The target is a DUF3168 domain-containing protein from Bacteroidales.

Target sequence: MSILTGKFLVEKLQESSEISNSIGDRIYPIVIPNGSVYPFIVYDDSGQGGDETKDGPASDNVLCTVTVVAKTYNEAVTLGQAARKAVEGKTACYEDFDVNECVITTWVKGYDDQLPAFTISLNFEIKTTNF

Starting binder sequence: ESLREFLRRLLRAAALFPPGESQAISMRLEGARFSPEELEAALRGAPNVTVRVEDGGTTYQFEFDADNPNFEPPQDVVRRALDDQ

Structure prediction before any mutation:
């Protein structure tokens, strides 16, 4: 379930020319490579809503986080707005997997003093169907 | 690291944000000379700060919620805690 949700997130972010022009392919699952170039996006698609049924097509709610990381506040906000626009409300149809709904539930502006960097974390609930 | 030194670092981080916004600040603790209870007590006068400790006591998460009707700018909250030390 969640493995294919990551494909959806990366695909929608990469389809945004604003994001591609800003960060290219610097979109990473969970963990960033050492020496990463700022800004970048990290995603975590491992959250589960757990709403499965035994009858009919399997439906899942997946809890995902897309985090923008940038050295300045304004870069983080700009990239965060672009990331929200790229993902929120999108759907997709794949061979064995559909994304039926993608809703932003909350977002948080942050700062991490170890990087150091500003972050914008976007939290999505994504409804999927597996065939 | 003393409570006063830690609060100074938190103040610098809070100062990086516009003062009227919700903020989440993550800080690594470098050998505490204070307890989590002392830190929470220092910030207790702030109606809308939440403190969480992660990674076995080495990472502190601070959340300041601008939607609280009693919201105070994070800079002012931390500066007051410093002045009380």
């Amino acid at each position: 379930m969640s493995i294919l949700t990551g494909k959806f997130l990366v695909e929608k972010l990469q389809e945004s020319s604003e994001i591609s022009n800003s960060i290219g392919d610097r979109i990473y699952p969970i963990v960033i490579p050492n020496g990463s170039v700022y800004p970048f996006i990290v995603y975590d698609d491992s959250g589960q809503g757990g709403d499965e049924t035994k009858d009919g097509p399997a439906s899942d709610n997946v809890l995902c986080t897309v985090t923008v990381v940038a050295k300045t506040y304004n870069e983080a906000v700009t990239l965060g707005q672009a990331a929200r626009k790229a993902v929120e409300g999108k759907t997709a149809c794949y061979e064995d997997f559909d994304v039926n709904e993608c809703v932003i539930t909350t977002w948080v502006k942050g700062y991490d003093d170890q990087l150091p960097a500003f972050t914008i974390s976007l939290n999505f609930e994504i409804k999927t169907t597996n065939f | 690291e003393s409570l006063r030194e830690f609060l100074r670092r938190l103040l610098r981080a809070a100062a990086l944000f516009p003062p009227g916004e919700s903020q989440a600040i993550s800080m690594r603790l470098e050998g505490a000379r204070f307890s989590p209870e002392e830190l929470e007590a220092a910030l207790r006068g702030a109606p809308n700060v939440t403190v969480r400790v992660e990674d076995g006591g080495t990472t502190y998460q601070f959340e300041f919620d601008a939607d609280n009707p009693n919201f105070e700018p994070p800079q002012d909250v931390v500066r007051r805690a410093l002045d009380d030390q």

All structures and binding effects described here are computed predictions, not measurements.

Binder loop residue E21 forms a hydrogen bond with target Y73 and a salt bridge with target K109. Would the E21D variant bind better or worse than its parent sequence, the starting minibinder?

Prediction: Worse than the parent. The variant cannot be placed on the target with confidence. Aspartate keeps the charge but is one carbon shorter, so it may be unable to reach both partners.

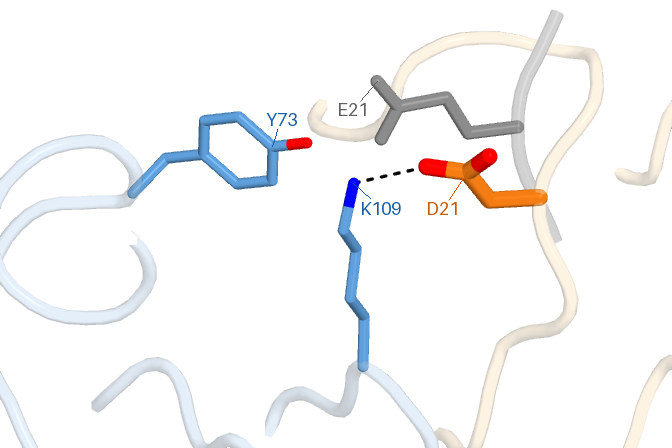
E21D, with the old side chain in gray, the new one in orange, and target Y73 and K109 in blue. Here and below, any dashes link polar atoms that lie close in one sampled model; only those that persist from model to model count as bonds in the text.

R9, in the binder's first helix, forms a salt bridge with target D113. Does R9A make the binder less effective?

Prediction: Yes, less effective. No reliable bound arrangement emerges. Alanine has neither the charge nor the length to pair with D113, which probably accounts for the loss.

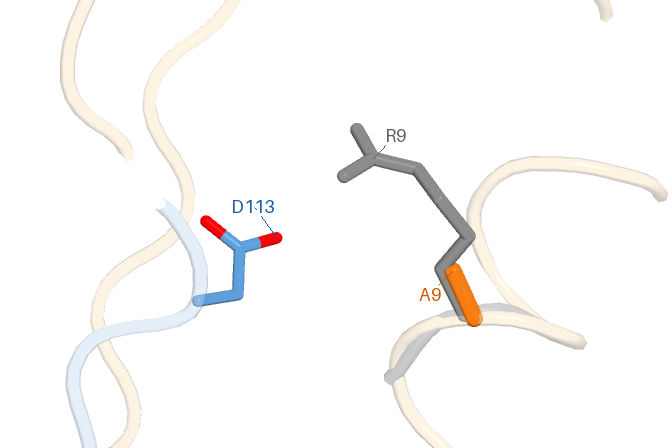
R9A near target D113, with the variant laid onto the parent's pose.

So if I instead introduce R9V, replacing the same partner of target D113 with valine, does binding go down?

Prediction: Yes, it drops. The binder's placement is again uncertain. A larger hydrophobic group also fails to replace arginine, suggesting that this position needs a long, positive side chain.

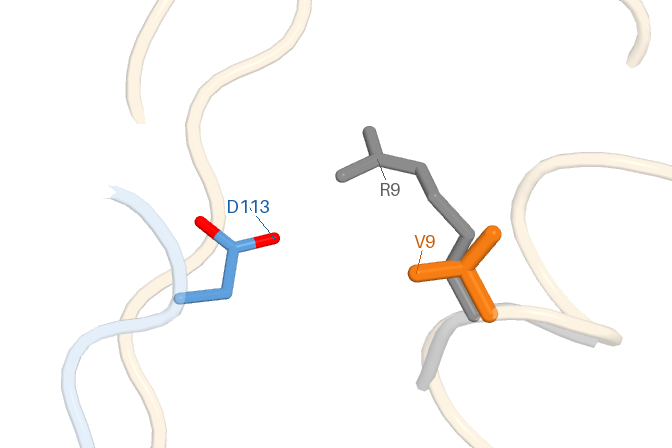
R9V near target D113, with the variant laid onto the parent's pose.

S26, in the binder's first strand, makes backbone hydrogen bonds with target Y111 and D113 and rests against D112. Would the S26E variant bind better or worse than the parent sequence?

Prediction: Worse than the parent. The modelled complex is too uncertain to assign contacts. A plausible cause is repulsion between the new glutamate and the target's acidic D112 and D113.

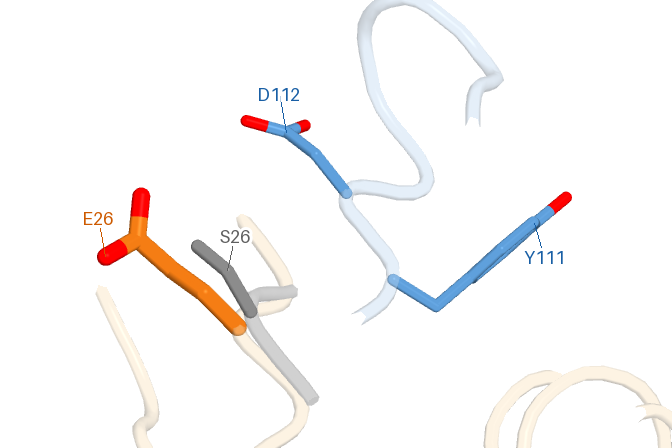
S26E beside target Y111 and D112.

Binder helix residue L16 touches target Y111 and F118, and binder loop residue P18 touches target Y73. On the binder's strand, R28 has a backbone hydrogen bond to target D113 and lies against Q114. Does L16I/P18I/R28F render the binder less effective?

Prediction: Yes, less effective. The variant has no dependable position on the target. Altered branching, a looser loop or the loss of positive charge near an acidic patch could each contribute, but their effects cannot be separated.

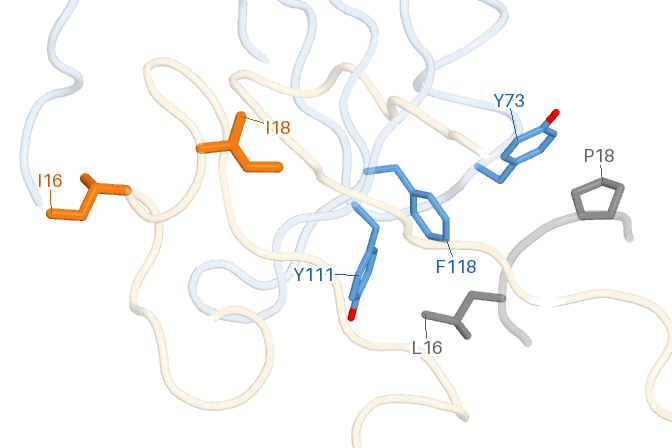
L16I and P18I near target Y73, Y111 and F118, with the variant laid onto the parent's pose.

A24, in the loop just before the binder's first strand, hydrogen-bonds with the backbone of target K109 and Y111. So if I introduce A24P, does binding go down?

Prediction: No, it goes up, and this variant becomes the parent sequence. The binder shifts, with P24 keeping the bond to target K109 and settling against V108. Binder S26 now pairs with target K109 and Y111, and binder R28 with Y111 and D113. Binder S26 gives up its contacts with target D112 and D113, and binder M27 leaves D113. Proline has no backbone NH to donate, so it may favor this new alignment of the strands while also stiffening the loop.

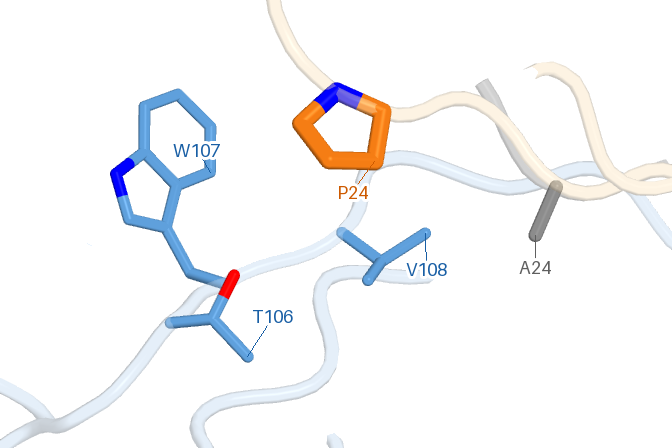
A24P near target T106, W107 and V108, with the old binder laid onto the new pose.

Binder P24 now touches target V108 and bonds to the backbone of K109. Would the P24R variant bind better or worse than the parent sequence?

Prediction: Worse than the parent. R24 keeps both contacts and restores the backbone bond to target Y111, and the strand slides back toward its earlier pairing. Binder Q23 also loses its contact with target W107. Alanine and arginine both give the earlier pairing, which supports the idea that proline acts through its backbone.

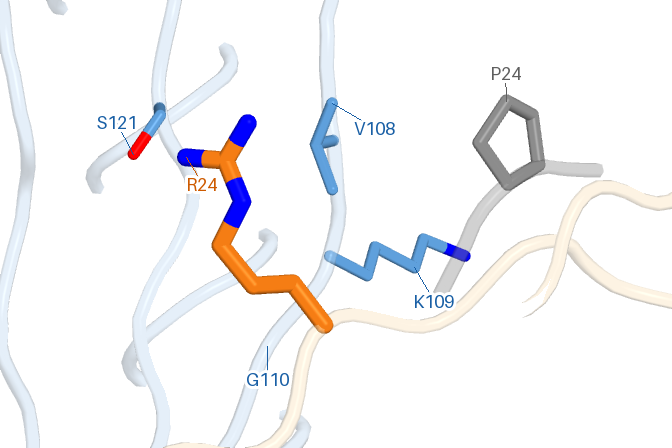
P24R near target V108, K109, G110 and S121, with the old binder laid onto the new pose.

Binder L16 touches target Y111 and F118, while binder loop residue F17 nestles among target Y73, K109, G110, Y111 and F118. Binder R28 adds a salt bridge with target D112 to its backbone pairing. Does L16S/F17Y/R28M make the binder less effective?

Prediction: Yes, less effective. S16 reaches only target F118. Y17 hydrogen-bonds to the backbone of target G110 and Y111 but leaves K109, and M28 keeps the pairing without the salt bridge. Binder P24 also leaves target V108. Lost packing and charge may outweigh the new bonds, though no single substitution can be blamed.

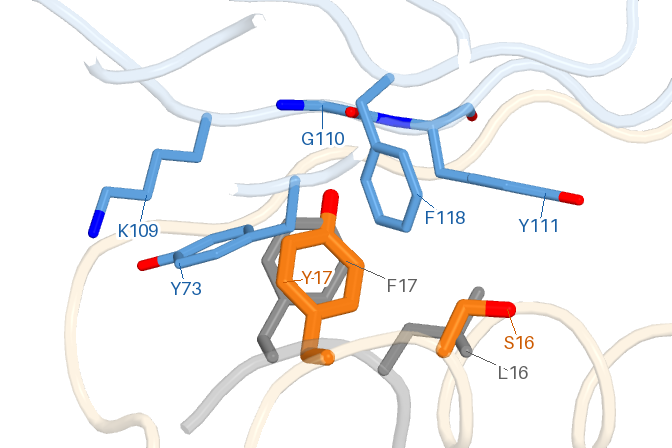
F17Y and L16S among target Y73, K109, G110, Y111 and F118.

Binder E21 bonds to target Y73 and K109, and binder loop residue Q23 touches target W107 and K109. On the binder's strand, E30 has a backbone hydrogen bond to target D113 and touches Q114. So if I introduce E21Y/Q23W/E30Q, does binding go down?

Prediction: Yes, it drops. Neither new aromatic residue holds a lasting contact, whereas Q30 keeps those of E30. This points toward the loop substitutions as the cause, without isolating either.

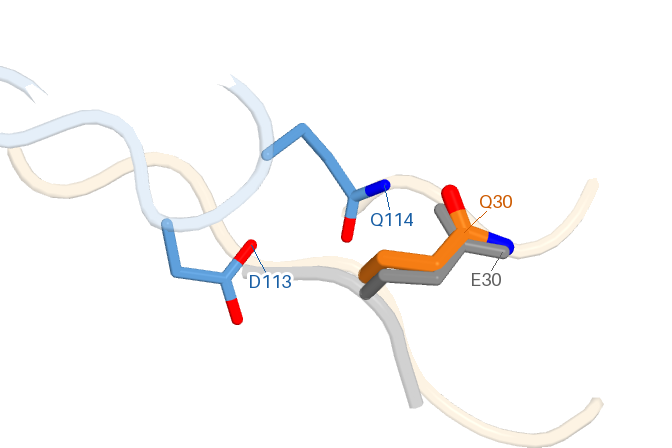
E30Q beside target D113 and Q114.

Binder E30 lies against target D113 and Q114. Would the E30H variant bind better or worse than the parent sequence?

Prediction: Better than the parent, and E30H is carried forward. H30 keeps the backbone bond to target D113, and both touches and hydrogen-bonds to D112 and Q114, although binder R28 loses its salt bridge with D112. Histidine probably suits this acidic stretch because it removes a negative charge and can donate hydrogen bonds.

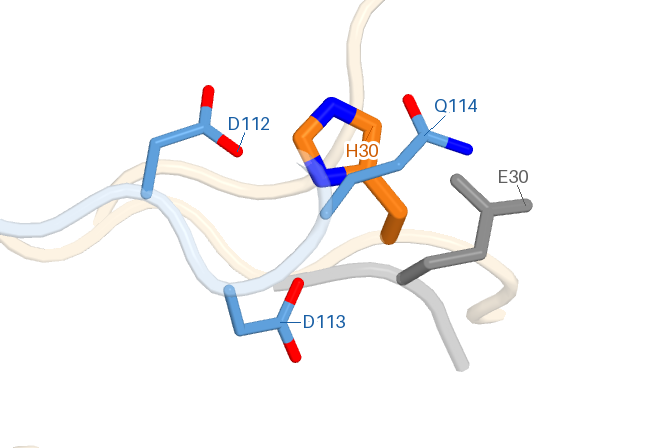
E30H beside target D112, D113 and Q114.

N48 sits in a binder loop and has no persistent contact with the target. Does N48F render the binder less effective?

Prediction: Yes, less effective. F48 does not engage the target either, so the contacts do not explain the result. Asparagine often supports tight turns, and replacing it might disturb the binder's own fold.

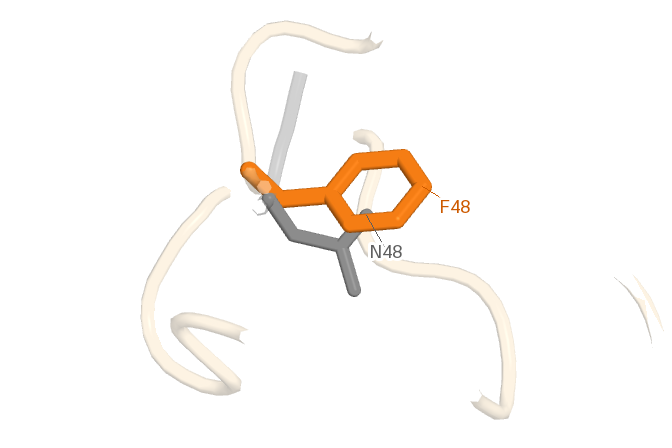
N48F, with no target residue close enough to be drawn.

Binder Q23 touches target W107, while binder loop residues S22 and Q85 have no stable target partners. So if I introduce S22R/Q23A/Q85N, does binding go down?

Prediction: No, it goes up, and all three substitutions join the parent sequence. A23 still touches target W107, and R22 and N85 remain without partners. Binder P24 now reaches W107 too, and binder R28 regains its salt bridge with target D112 as binder H30 loses its hydrogen bond there. A smaller residue at position 23 may let the loop settle closer, but the gain belongs to the set as a whole.

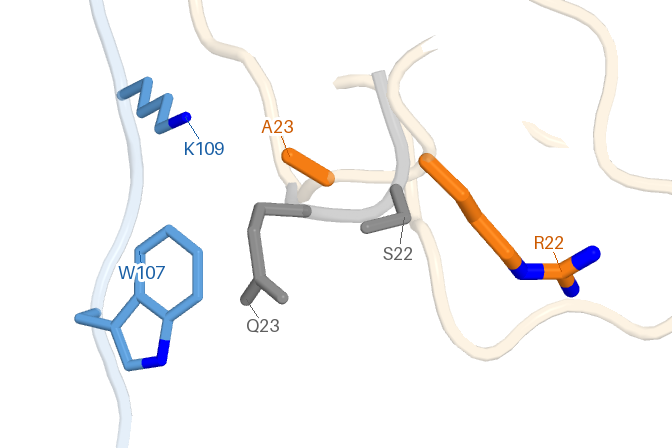
Q23A and S22R near target W107 and K109.

Binder E21 hydrogen-bonds to target Y73 and lies along K109, forming a salt bridge with it. Would the E21A variant bind better or worse than the parent sequence?

Prediction: Far worse than the parent. A21 keeps none of these contacts. Together with E21D, this suggests that the site needs both the acidic group and the reach of glutamate.

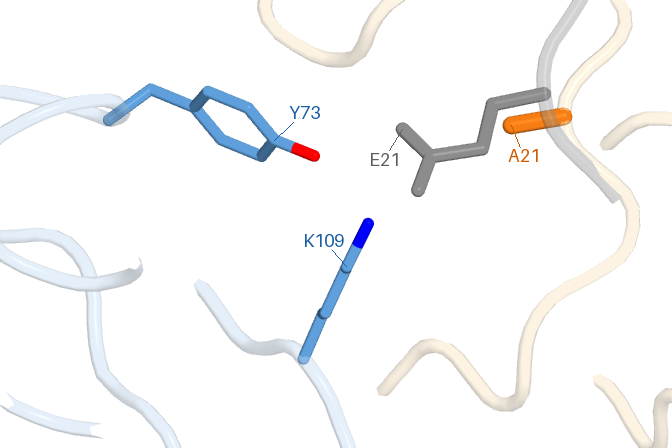
E21A beside target Y73 and K109.

Binder loop residue P18 rests against target Y73. Does P18M make the binder less effective?

Prediction: Yes, less effective. M18 still touches Y73, so no lost contact accounts for the drop. Proline's rigid ring may help shape the loop that presents binder F17 and E21.

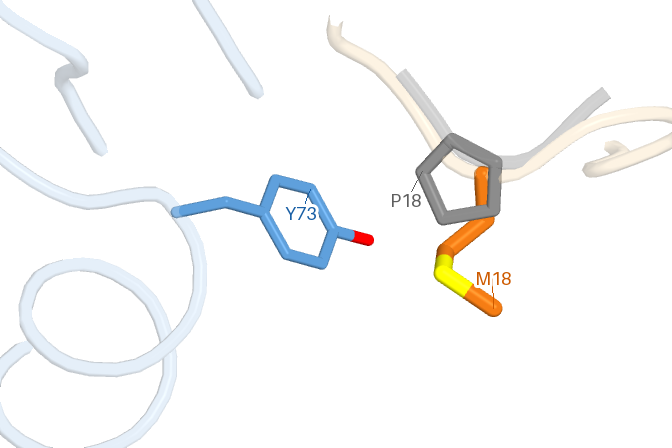
P18M beside target Y73.

I25, in the binder's first strand, only grazes target V108 and K109. So if I introduce I25Q, does binding go down?

Prediction: Yes, it drops sharply. Q25 grazes the same residues, while binder P24 leaves target W107 and binder H30 regains a hydrogen bond to target D112. These modest changes hardly explain so large a loss. Isoleucine favors strands and hydrophobic packing, so it may brace the binding strand from within the binder.

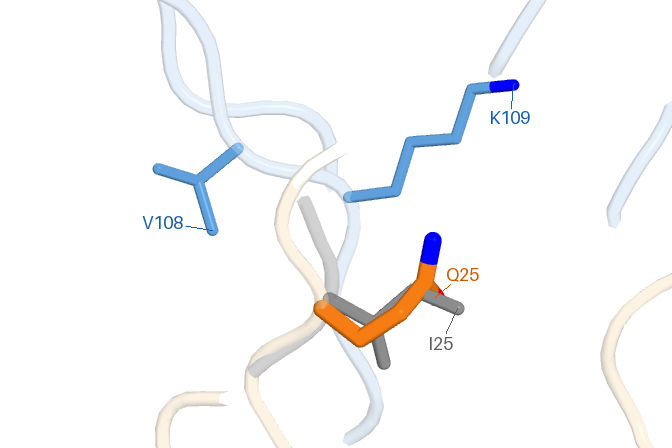
I25Q near target V108 and K109.

Binder L16 touches target Y111 and F118, binder E21 bonds to target Y73 and K109, and binder strand residue L29 touches target D113. Would the L16F/E21K/L29F variant bind better or worse than the parent sequence?

Prediction: Worse than the parent. F16 keeps only target F118, K21 has no lasting partner, and F29 adds target Y111. Binder A23 gains contact with target K109, while binder R28 loses its salt bridge. Placing a positive charge near K109 is a likely contributor, given the other results at position 21, though it is not tested alone.

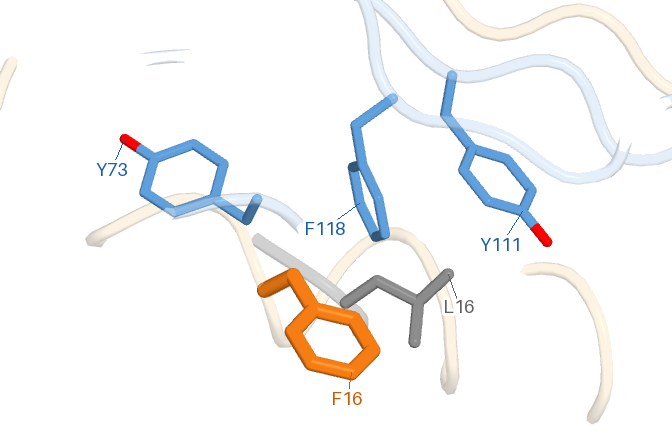
L16F near target Y73, Y111 and F118.

Binder loop residue R22 makes no sustained contact with the target. Does R22P render the binder less effective?

Prediction: Yes, less effective. P22 has no partner either, but neighboring E21 loses its hydrogen bond to target Y73 and its salt bridge with K109. Binder P24 leaves target W107, while binder A23 gains contact with K109. Proline here probably bends the loop away from the shape its neighbors need.

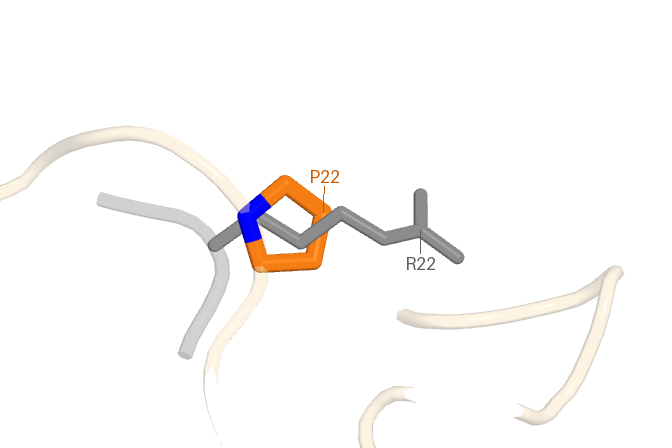
R22P, with no target residue close enough to be drawn.

The best design carries S22R/Q23A/A24P/E30H/Q85N. It is predicted to bind far better than the starting sequence, and its interface is modelled with confidence.

Final binder sequence: ESLREFLRRLLRAAALFPPGERAPISMRLHGARFSPEELEAALRGAPNVTVRVEDGGTTYQFEFDADNPNFEPPQDVVRRALDDN

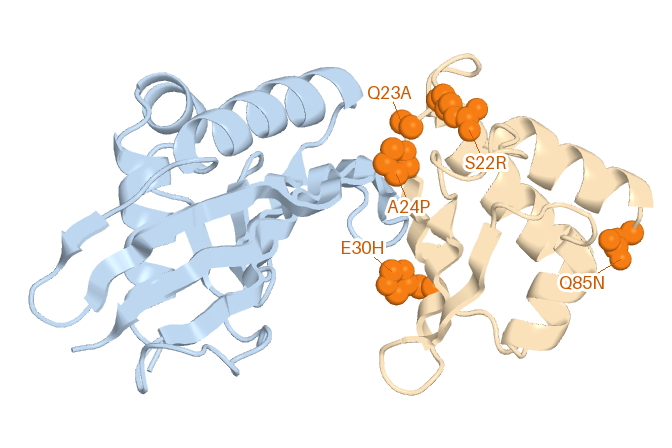
The final complex, with the target in pale blue, the binder in pale orange and the side chains that differ from the start as orange spheres.

Against this target, the predictions favor a binder whose backbone at positions 24, 26 and 28 pairs with target K109, Y111 and D113, with proline at 24 apparently setting the alignment. Beside this strand they favor nonpolar packing: binder A13, L16, F17 and P18 cover target Y73, Y111 and F118, while binder A23 and P24 meet target W107.

The favored polar residues on the binder are a full-length glutamate at 21 for target Y73 and K109, arginine at 9 for target D113, and histidine at 30 for target D113 and Q114. Binder R28 complements target D112, although its contribution is never isolated.

The predictions argue against shortening or removing the acid at binder position 21, putting small nonpolar residues at 9, or placing glutamate at 26 or 30 near the target's aspartates. They also favor keeping binder P18, I25 and N48, whose roles may be structural, and avoiding proline at 22, even though it helps just two positions later.